The target is a TonB-dependent receptor plug domain-containing protein from Portibacter lacus, possibly just one domain of it. The binding site spans strands, loops and a helical stretch, and the binder is a nanobody. Every structure here was modelled, and every binding outcome was predicted from those models rather than measured.

Target sequence: MNPEPSVDLVGHLRKFSGVRINGQGRSAQVFIRSQNKGESKVAFFVDGKQMYSFADTYVLVSGTKLEYIEVLKDPGDVAFYGVRGSEGVINIKTR

Starting nanobody: QVQLQESGGGLVQAGGSLRLSCAASGNTSIILFMGWYRQAPGKEREFVAAINRDGSASYADSVKGRFTISRDNAKNTVYLQMNSLKPEDTAVYYCASSPGRYWGQGTQVTVSS

The two are predicted to dock like this:
Amino acid sequence: MNPEPSVDLVGHLRKFSGVRINGQGRSAQVFIRSQNKGESKVAFFVDGKQMYSFADTYVLVSGTKLEYIEVLKDPGDVAFYGVRGSEGVINIKTR
Amino acid sequence: QVQLQESGGGLVQAGGSLRLSCAASGNTSIILFMGWYRQAPGKEREFVAAINRDGSASYADSVKGRFTISRDNAKNTVYLQMNSLKPEDTAVYYCASSPGRYWGQGTQVTVSS
Repeated sequence: MNPEPSVDLVGHLRKFSGVRINGQGRSAQVFIRSQNKGESKVAFFVDGKQMYSFADTYVLVSGTKLEYIEVLKDPGDVAFYGVRGSEGVINIKTR
Repeated sequence: QVQLQESGGGLVQAGGSLRLSCAASGNTSIILFMGWYRQAPGKEREFVAAINRDGSASYADSVKGRFTISRDNAKNTVYLQMNSLKPEDTAVYYCASSPGRYWGQGTQVTVSS
């Protein structure tokens, strides 16, 4: 069995100011605003491709090396990614 | 580090057209999105248009149908074709790239009535 090559995605995201996470692993819910109600409305991009869900994002990046993680919450920055209704964007570049 | 250099700004009459360019240099392999923001005097900087590495684009409502963003990945250059220009489009236009939120120094676009 190969060891995990890095801290998992949840562990990485907890380090960002303004990111709040309920739960763990692929079932975690990720929030960028201070609201804890309802479903997470954060958009995730991996290597320029928008992901359907956090779970898909978590699985996709498991076992990969991450070059860059970027958390964007200002409306003008979120608009750059073309996502309506999102509370924020988490943009991931893999190696 | 990524460096962005805008060009193509200038003075144009309302109804006219202008084409902006932004060339990226440095560690360009990390660039996934490139695009444009603008800032008019006394106003907040606002999103204009952005384009993904795969060519898919997004636009602010105020410029849809008038502006077209395109990208030459081989040259790491993005272009903004601005048609049917209005005095309200007068601003400093800034090139931006993501991830890492790199910014150019800006190029002035002035649309006279």

Residues are numbered sequentially along each chain, not by an antibody scheme, and all mutations were in the nanobody.

In the starting model, the binder's Phe33 (CDR1) lay against target Phe45, Gly48, Phe80 and Tyr81. Framework residues Tyr37 and Phe47 also met target Phe80, while CDR3 reached target Tyr68, Glu70 and Asp77. This design was the first lead.

## Mutant 1: positions 33 and 96

Think of phenylalanine 33 to tyrosine with alanine 96 to glycine as a large predicted downgrade to binding. No reliable pose emerged. A hydroxyl may have suited the largely aromatic surroundings of Phe33 poorly, or glycine may have loosened the base of CDR3.

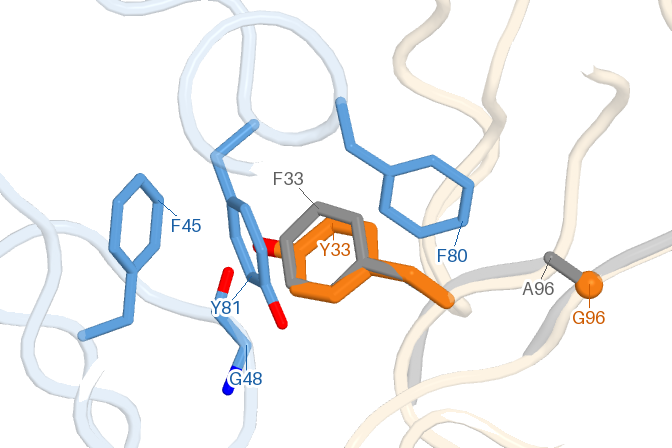
Phenylalanine 33 to tyrosine and alanine 96 to glycine, laid onto the earlier pose near target Phe45, Phe80 and Tyr81, with old side chains gray, new ones orange and target residues blue. In every panel, a dashed line is a polar contact in that particular model; the discussion ignores those that don't recur across predictions.

## Mutant 2: positions 32, 98 and 100

With leucine 32 to tyrosine, serine 98 to glutamate and glycine 100 to leucine, predicted recognition of the target was better. Leu100 kept glycine's backbone hydrogen bond to target Glu70 and added packing against Asp77 and Phe80, plausibly by filling empty space. Tyr32 rested on target Asp47 and Gly48, where leucine had met Asp47 and Lys93. Glu98 leaned on target Tyr81 but gave up serine's hydrogen bonds. All three mutations passed into the current lead.

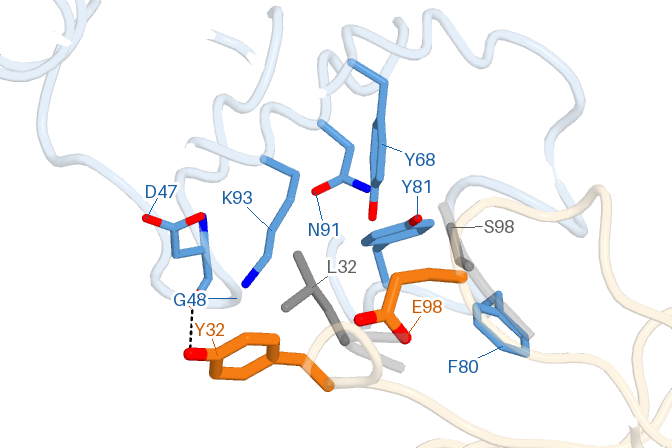
Leucine 32 to tyrosine and serine 98 to glutamate, near target Asp47, Gly48 and Tyr81.

## Mutant 3: positions 32 and 101

For tyrosine 32 to aspartate with arginine 101 to lysine, the model expected binding to rise. Asp32 hydrogen-bonded to the backbone of target Gly48 and formed a salt bridge with Lys93, which also engaged the binder's Glu98 and Ile30 backbone. Charge pairing may have helped, since Lys101 made no lasting contact. This became the current lead.

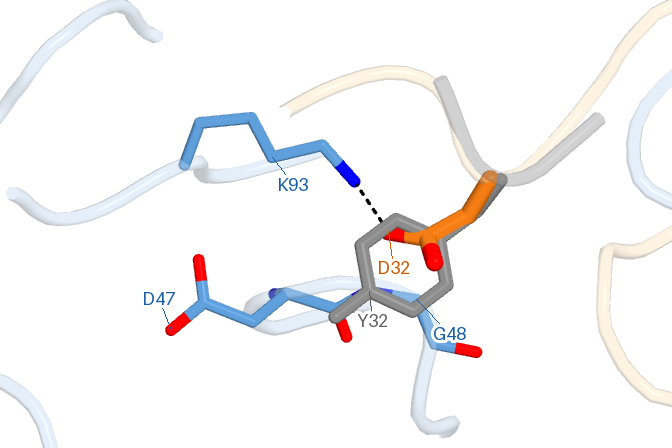
Tyrosine 32 to aspartate, near target Asp47, Gly48 and Lys93.

## Mutant 4: positions 30 and 96

Isoleucine 30 to glutamate with alanine 96 to tyrosine, assessed against the target, gave a large loss in predicted affinity. The complex could not be placed reliably. Ile30 had bonded to target Lys93 through its backbone, and Ala96 had only grazed Phe80. New charge or new bulk could have been responsible.

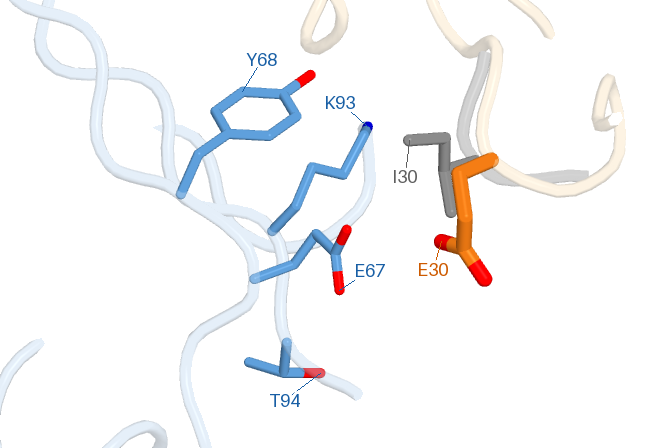
Isoleucine 30 to glutamate, laid onto the earlier pose near target Glu67 and Lys93.

## Mutant 5: positions 30 and 58

Isoleucine 30 to glutamate with serine 58 to tryptophan was a steep predicted downgrade. Again the pose was uncertain. Ser58, in CDR2, had hydrogen-bonded to the backbone of target Ala79, a role that a bulky indole might not fill, though Glu30 was equally suspect.

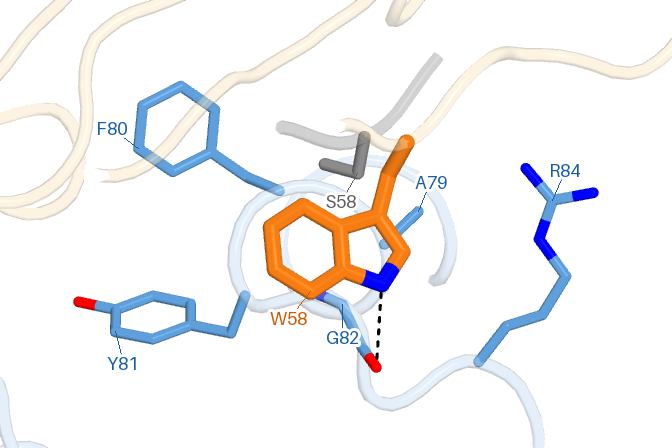
Serine 58 to tryptophan, near target Ala79, Phe80 and Arg84.

## Mutant 6: positions 34 and 98

In the mutant combining methionine 34 to isoleucine and glutamate 98 to histidine, modelled recognition was poorer. Position 34 stayed marginal. His98 packed against target Leu72, Asp77, Phe80 and Tyr81, but glutamate's hydrogen bonds to Tyr68 and Asn91 and its salt bridge to Lys93 disappeared. The binder's Ile30 and Asp32 also released Lys93. The extra packing apparently did not repay these polar losses.

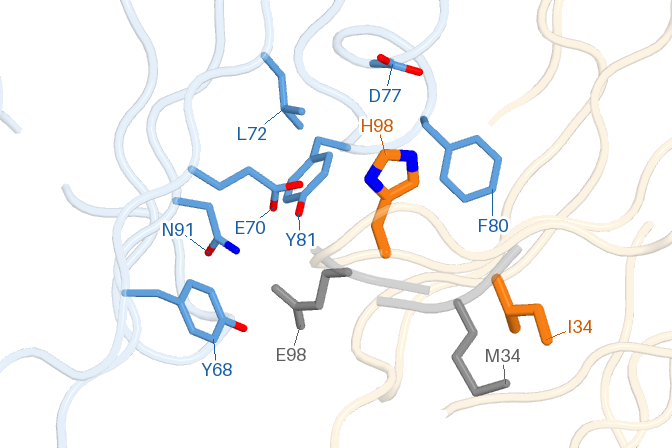
Glutamate 98 to histidine and methionine 34 to isoleucine, near target Tyr68, Phe80, Tyr81 and Asn91.

## Mutant 7: positions 32 and 53

For aspartate 32 to tyrosine with arginine 53 to leucine, binding was expected to rise. Tyr32 covered target Asp47, Gly48 and Lys93. The salt bridges to Lys93 went, but the binder's Ser29 gained a hydrogen bond to it. Neither residue at 53, in CDR2, held a steady contact. This became the current lead.

Swapping tyrosine and aspartate had now accompanied a predicted gain in both directions, each time beside a mutation with little or no target contact. The contacts alone did not explain this.

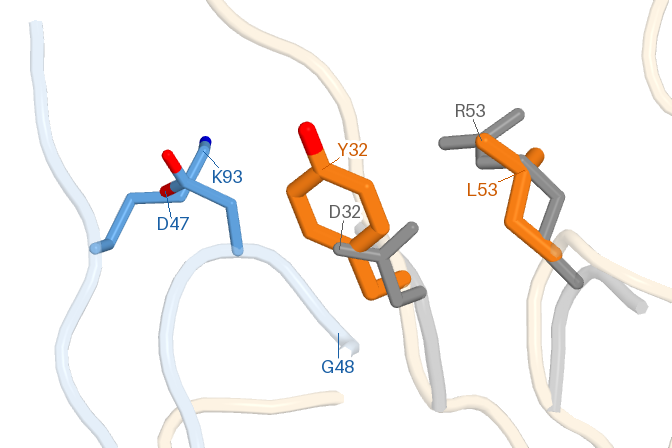
Aspartate 32 to tyrosine and arginine 53 to leucine, with target Asp47, Gly48 and Lys93.

## Mutant 8: positions 29, 32 and 50

Serine 29 to asparagine, tyrosine 32 to histidine and alanine 50 to leucine brought a large loss in computed affinity. No dependable pose was found. Ser29 had hydrogen-bonded to target Glu67 and Lys93, and Ala50 had sat against Phe80, where leucine may have been too large.

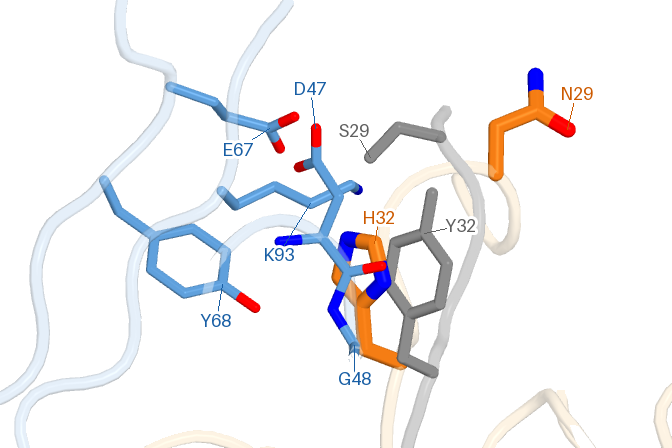
Tyrosine 32 to histidine and serine 29 to asparagine, laid onto the earlier pose near target Asp47, Glu67 and Lys93.

## Mutant 9: positions 32 and 100

Think of tyrosine 32 to phenylalanine with leucine 100 to serine as a major predicted downgrade. Phe32 no longer reached target Lys93. Ser100 hydrogen-bonded to target Glu70 but abandoned leucine's packing on Leu72, Asp77, Phe80 and Tyr81. The binder's Glu98 also came close to target Glu70, a potentially repulsive pairing.

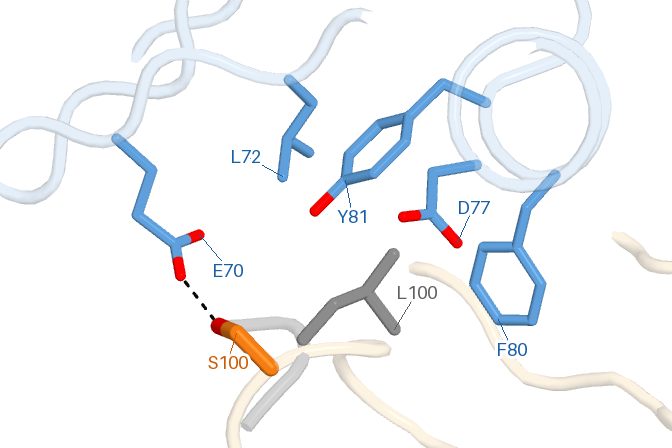
Leucine 100 to serine, near target Glu70, Leu72, Phe80 and Tyr81.

## Mutant 10: positions 54, 98 and 100

With aspartate 54 to glycine, glutamate 98 to threonine and leucine 100 to serine, predicted recognition was poorer. Position 54 had no steady contact either way, and Thr98 lost the hydrogen bond to target Asn91. Ser100 again gave up leucine's packing, but the binder's Pro99 now met target Leu72 and Phe80, perhaps partly compensating.

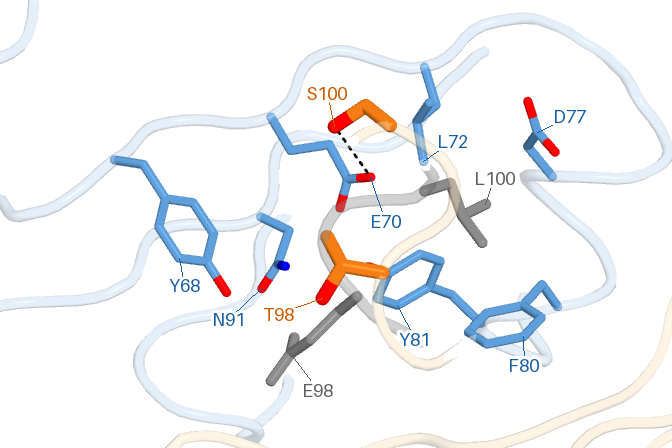
Leucine 100 to serine and glutamate 98 to threonine, near target Glu70, Leu72 and Asn91.

## Mutant 11: positions 35 and 100

For glycine 35 to arginine with leucine 100 to phenylalanine, the model expected binding to fall sharply. It offered no trustworthy pose. Gly35 (CDR1) and Leu100 had both bordered target Phe80, so either larger side chain might have crowded that ring.

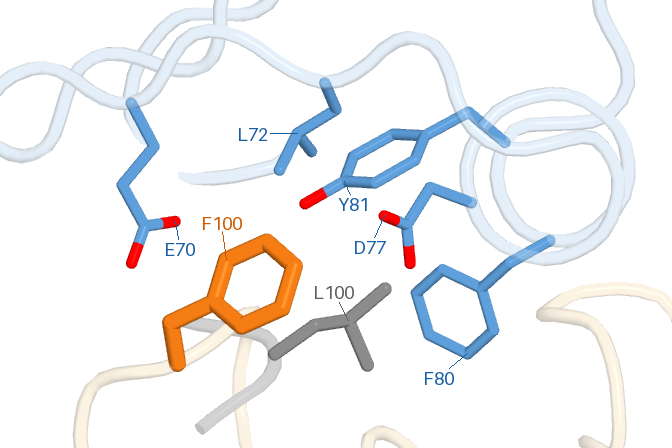
Leucine 100 to phenylalanine, near target Leu72, Asp77, Phe80 and Tyr81.

## Mutant 12: positions 29, 97 and 98

Serine 29 to histidine, serine 97 to glutamate and glutamate 98 to asparagine gave a large loss in predicted affinity. His29 lost serine's hydrogen bonds to target Glu67 and Lys93, while position 97 still only brushed Phe80. Asn98 bonded to target Glu70 instead of Asn91, and the binder's Leu100 lost its backbone bond to Glu70, suggesting that CDR3 had shifted.

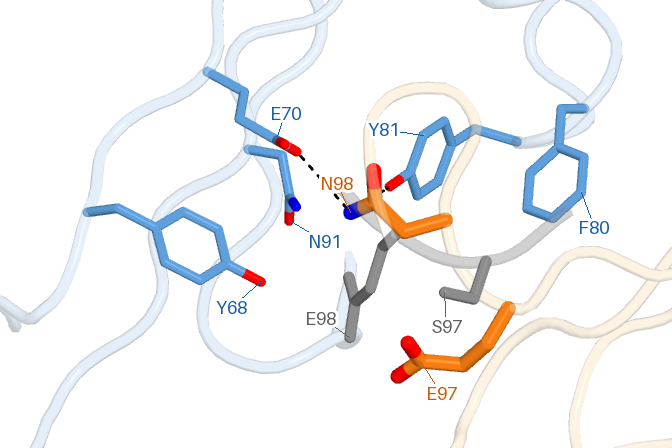
Glutamate 98 to asparagine and serine 97 to glutamate, near target Glu70, Phe80 and Asn91.

## Mutant 13: positions 30 and 99

Isoleucine 30 to glutamate with proline 99 to arginine was a large downgrade to modelled binding. Arg99 kept proline's packing on target Tyr68 and Glu70 and added a salt bridge to Glu70. However, Glu30 sat near target Glu67, and the binder's Ser29 and Tyr32 let go of Lys93. Repulsion would fit every Glu30 mutant, although that mutation was never tested alone.

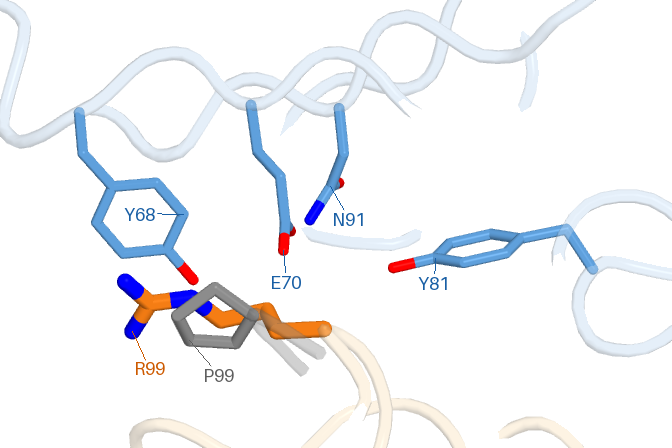
Proline 99 to arginine, near target Tyr68 and Glu70.

## Mutant 14: positions 33, 98 and 100

With phenylalanine 33 to tyrosine, glutamate 98 to threonine and leucine 100 to arginine, predicted recognition was much poorer. Tyr33 lost touch with target Gly48, and Thr98 with Asn91. Arg100 formed a salt bridge with target Asp77 but gave up the Glu70 backbone bond and the packing on Phe80 and Tyr81. The new charge pair seemingly could not offset these losses.

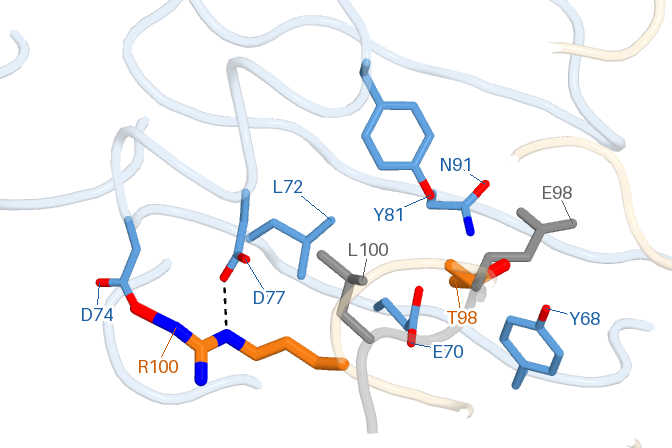
Leucine 100 to arginine and glutamate 98 to threonine, near target Leu72, Asp77 and Asn91.

## Mutant 15: positions 35 and 96

For glycine 35 to serine with alanine 96 to leucine, binding was expected to drop steeply. No pose was convincing. Both original residues had only skimmed target Phe80, so their small size may have mattered for fit or for the nanobody's own fold.

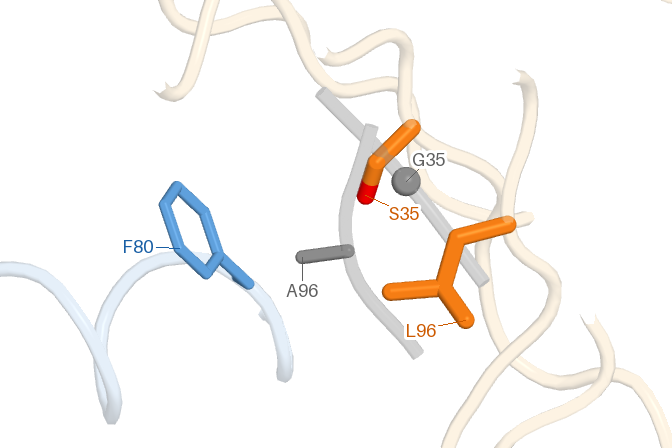
Glycine 35 to serine and alanine 96 to leucine, near target Phe80.

## Mutant 16: positions 32, 33 and 58

Tyrosine 32 to leucine, phenylalanine 33 to lysine and serine 58 to asparagine produced a large loss in computed affinity. Leu32 no longer covered target Gly48. Lys33 reached the backbone of target Phe80 but left Phe45, Gly48 and Tyr81, plausibly a poor exchange on such a nonpolar patch. Asn58 gained a hydrogen bond to the backbone of target Ala79.

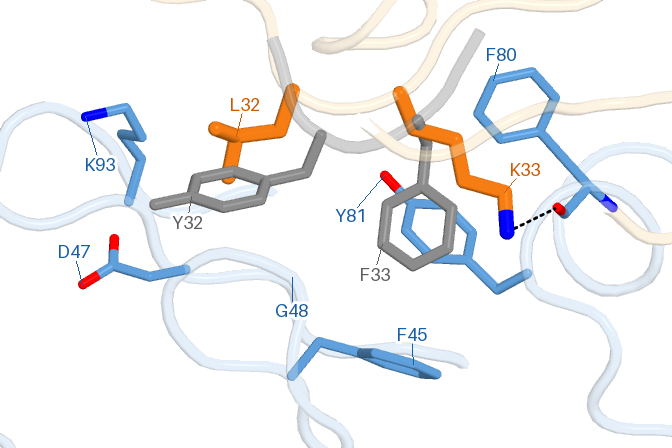
Phenylalanine 33 to lysine and tyrosine 32 to leucine, near target Phe45, Gly48, Phe80 and Tyr81.

## Mutant 17: positions 32 and 97

Think of tyrosine 32 to serine with serine 97 to tyrosine as a predicted downgrade. Ser32 made only glancing contact with target Asp47, Gly48 and Lys93, and Tyr97 added no real packing on Phe80. The binder's Glu98 regained its salt bridge to target Lys93, but Ser29 lost its bond there.

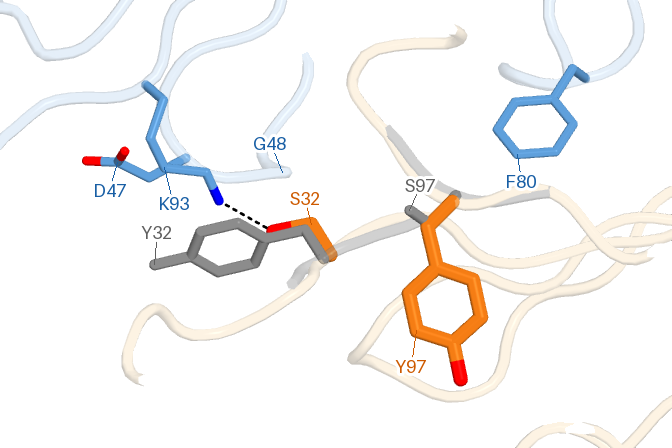
Tyrosine 32 to serine and serine 97 to tyrosine, near target Asp47, Phe80 and Lys93.

## What the predictions favored

The best design was mutant 7, with a confidently modelled interface and far better predicted binding than the start. It carried Tyr32, Leu53, Glu98, Leu100 and Lys101.

Final nanobody: QVQLQESGGGLVQAGGSLRLSCAASGNTSIIYFMGWYRQAPGKEREFVAAINLDGSASYADSVKGRFTISRDNAKNTVYLQMNSLKPEDTAVYYCASEPLKYWGQGTQVTVSS

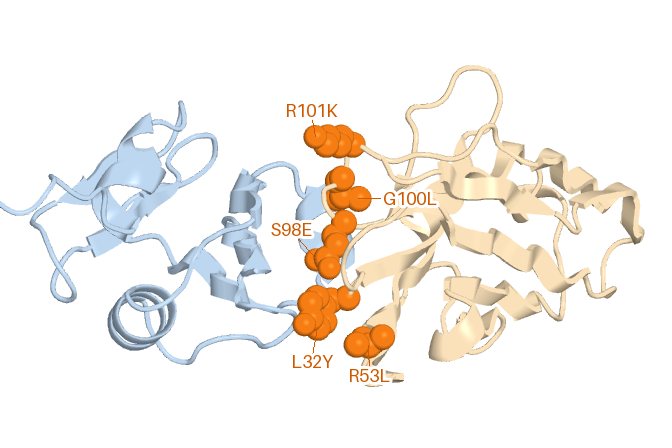
The whole final complex, with the target pale blue, the binder pale orange and side chains that differ from the start as orange spheres.

Because mutations always came in groups, each preference is an inference. The predictions favored nonpolar cover for target Phe80 and Tyr81, from phenylalanine at binder position 33 and leucine at 100, with Tyr37, Phe47 and Ala50 also enclosing Phe80. Around this core they favored polar links: binder Ser29 to target Glu67 and Lys93, Tyr37 to Gly76 and Asp77, Asn52 to Gly48, Glu98 to Asn91, and the Leu100 backbone to Glu70. Position 32 accepted either tyrosine for packing or aspartate for charge pairing with target Lys93.

The predictions disfavored glutamate at binder position 30, replacing the small residues at 35 and 96, and trading the packing at 33 or 100 for a hydrogen bond or salt bridge.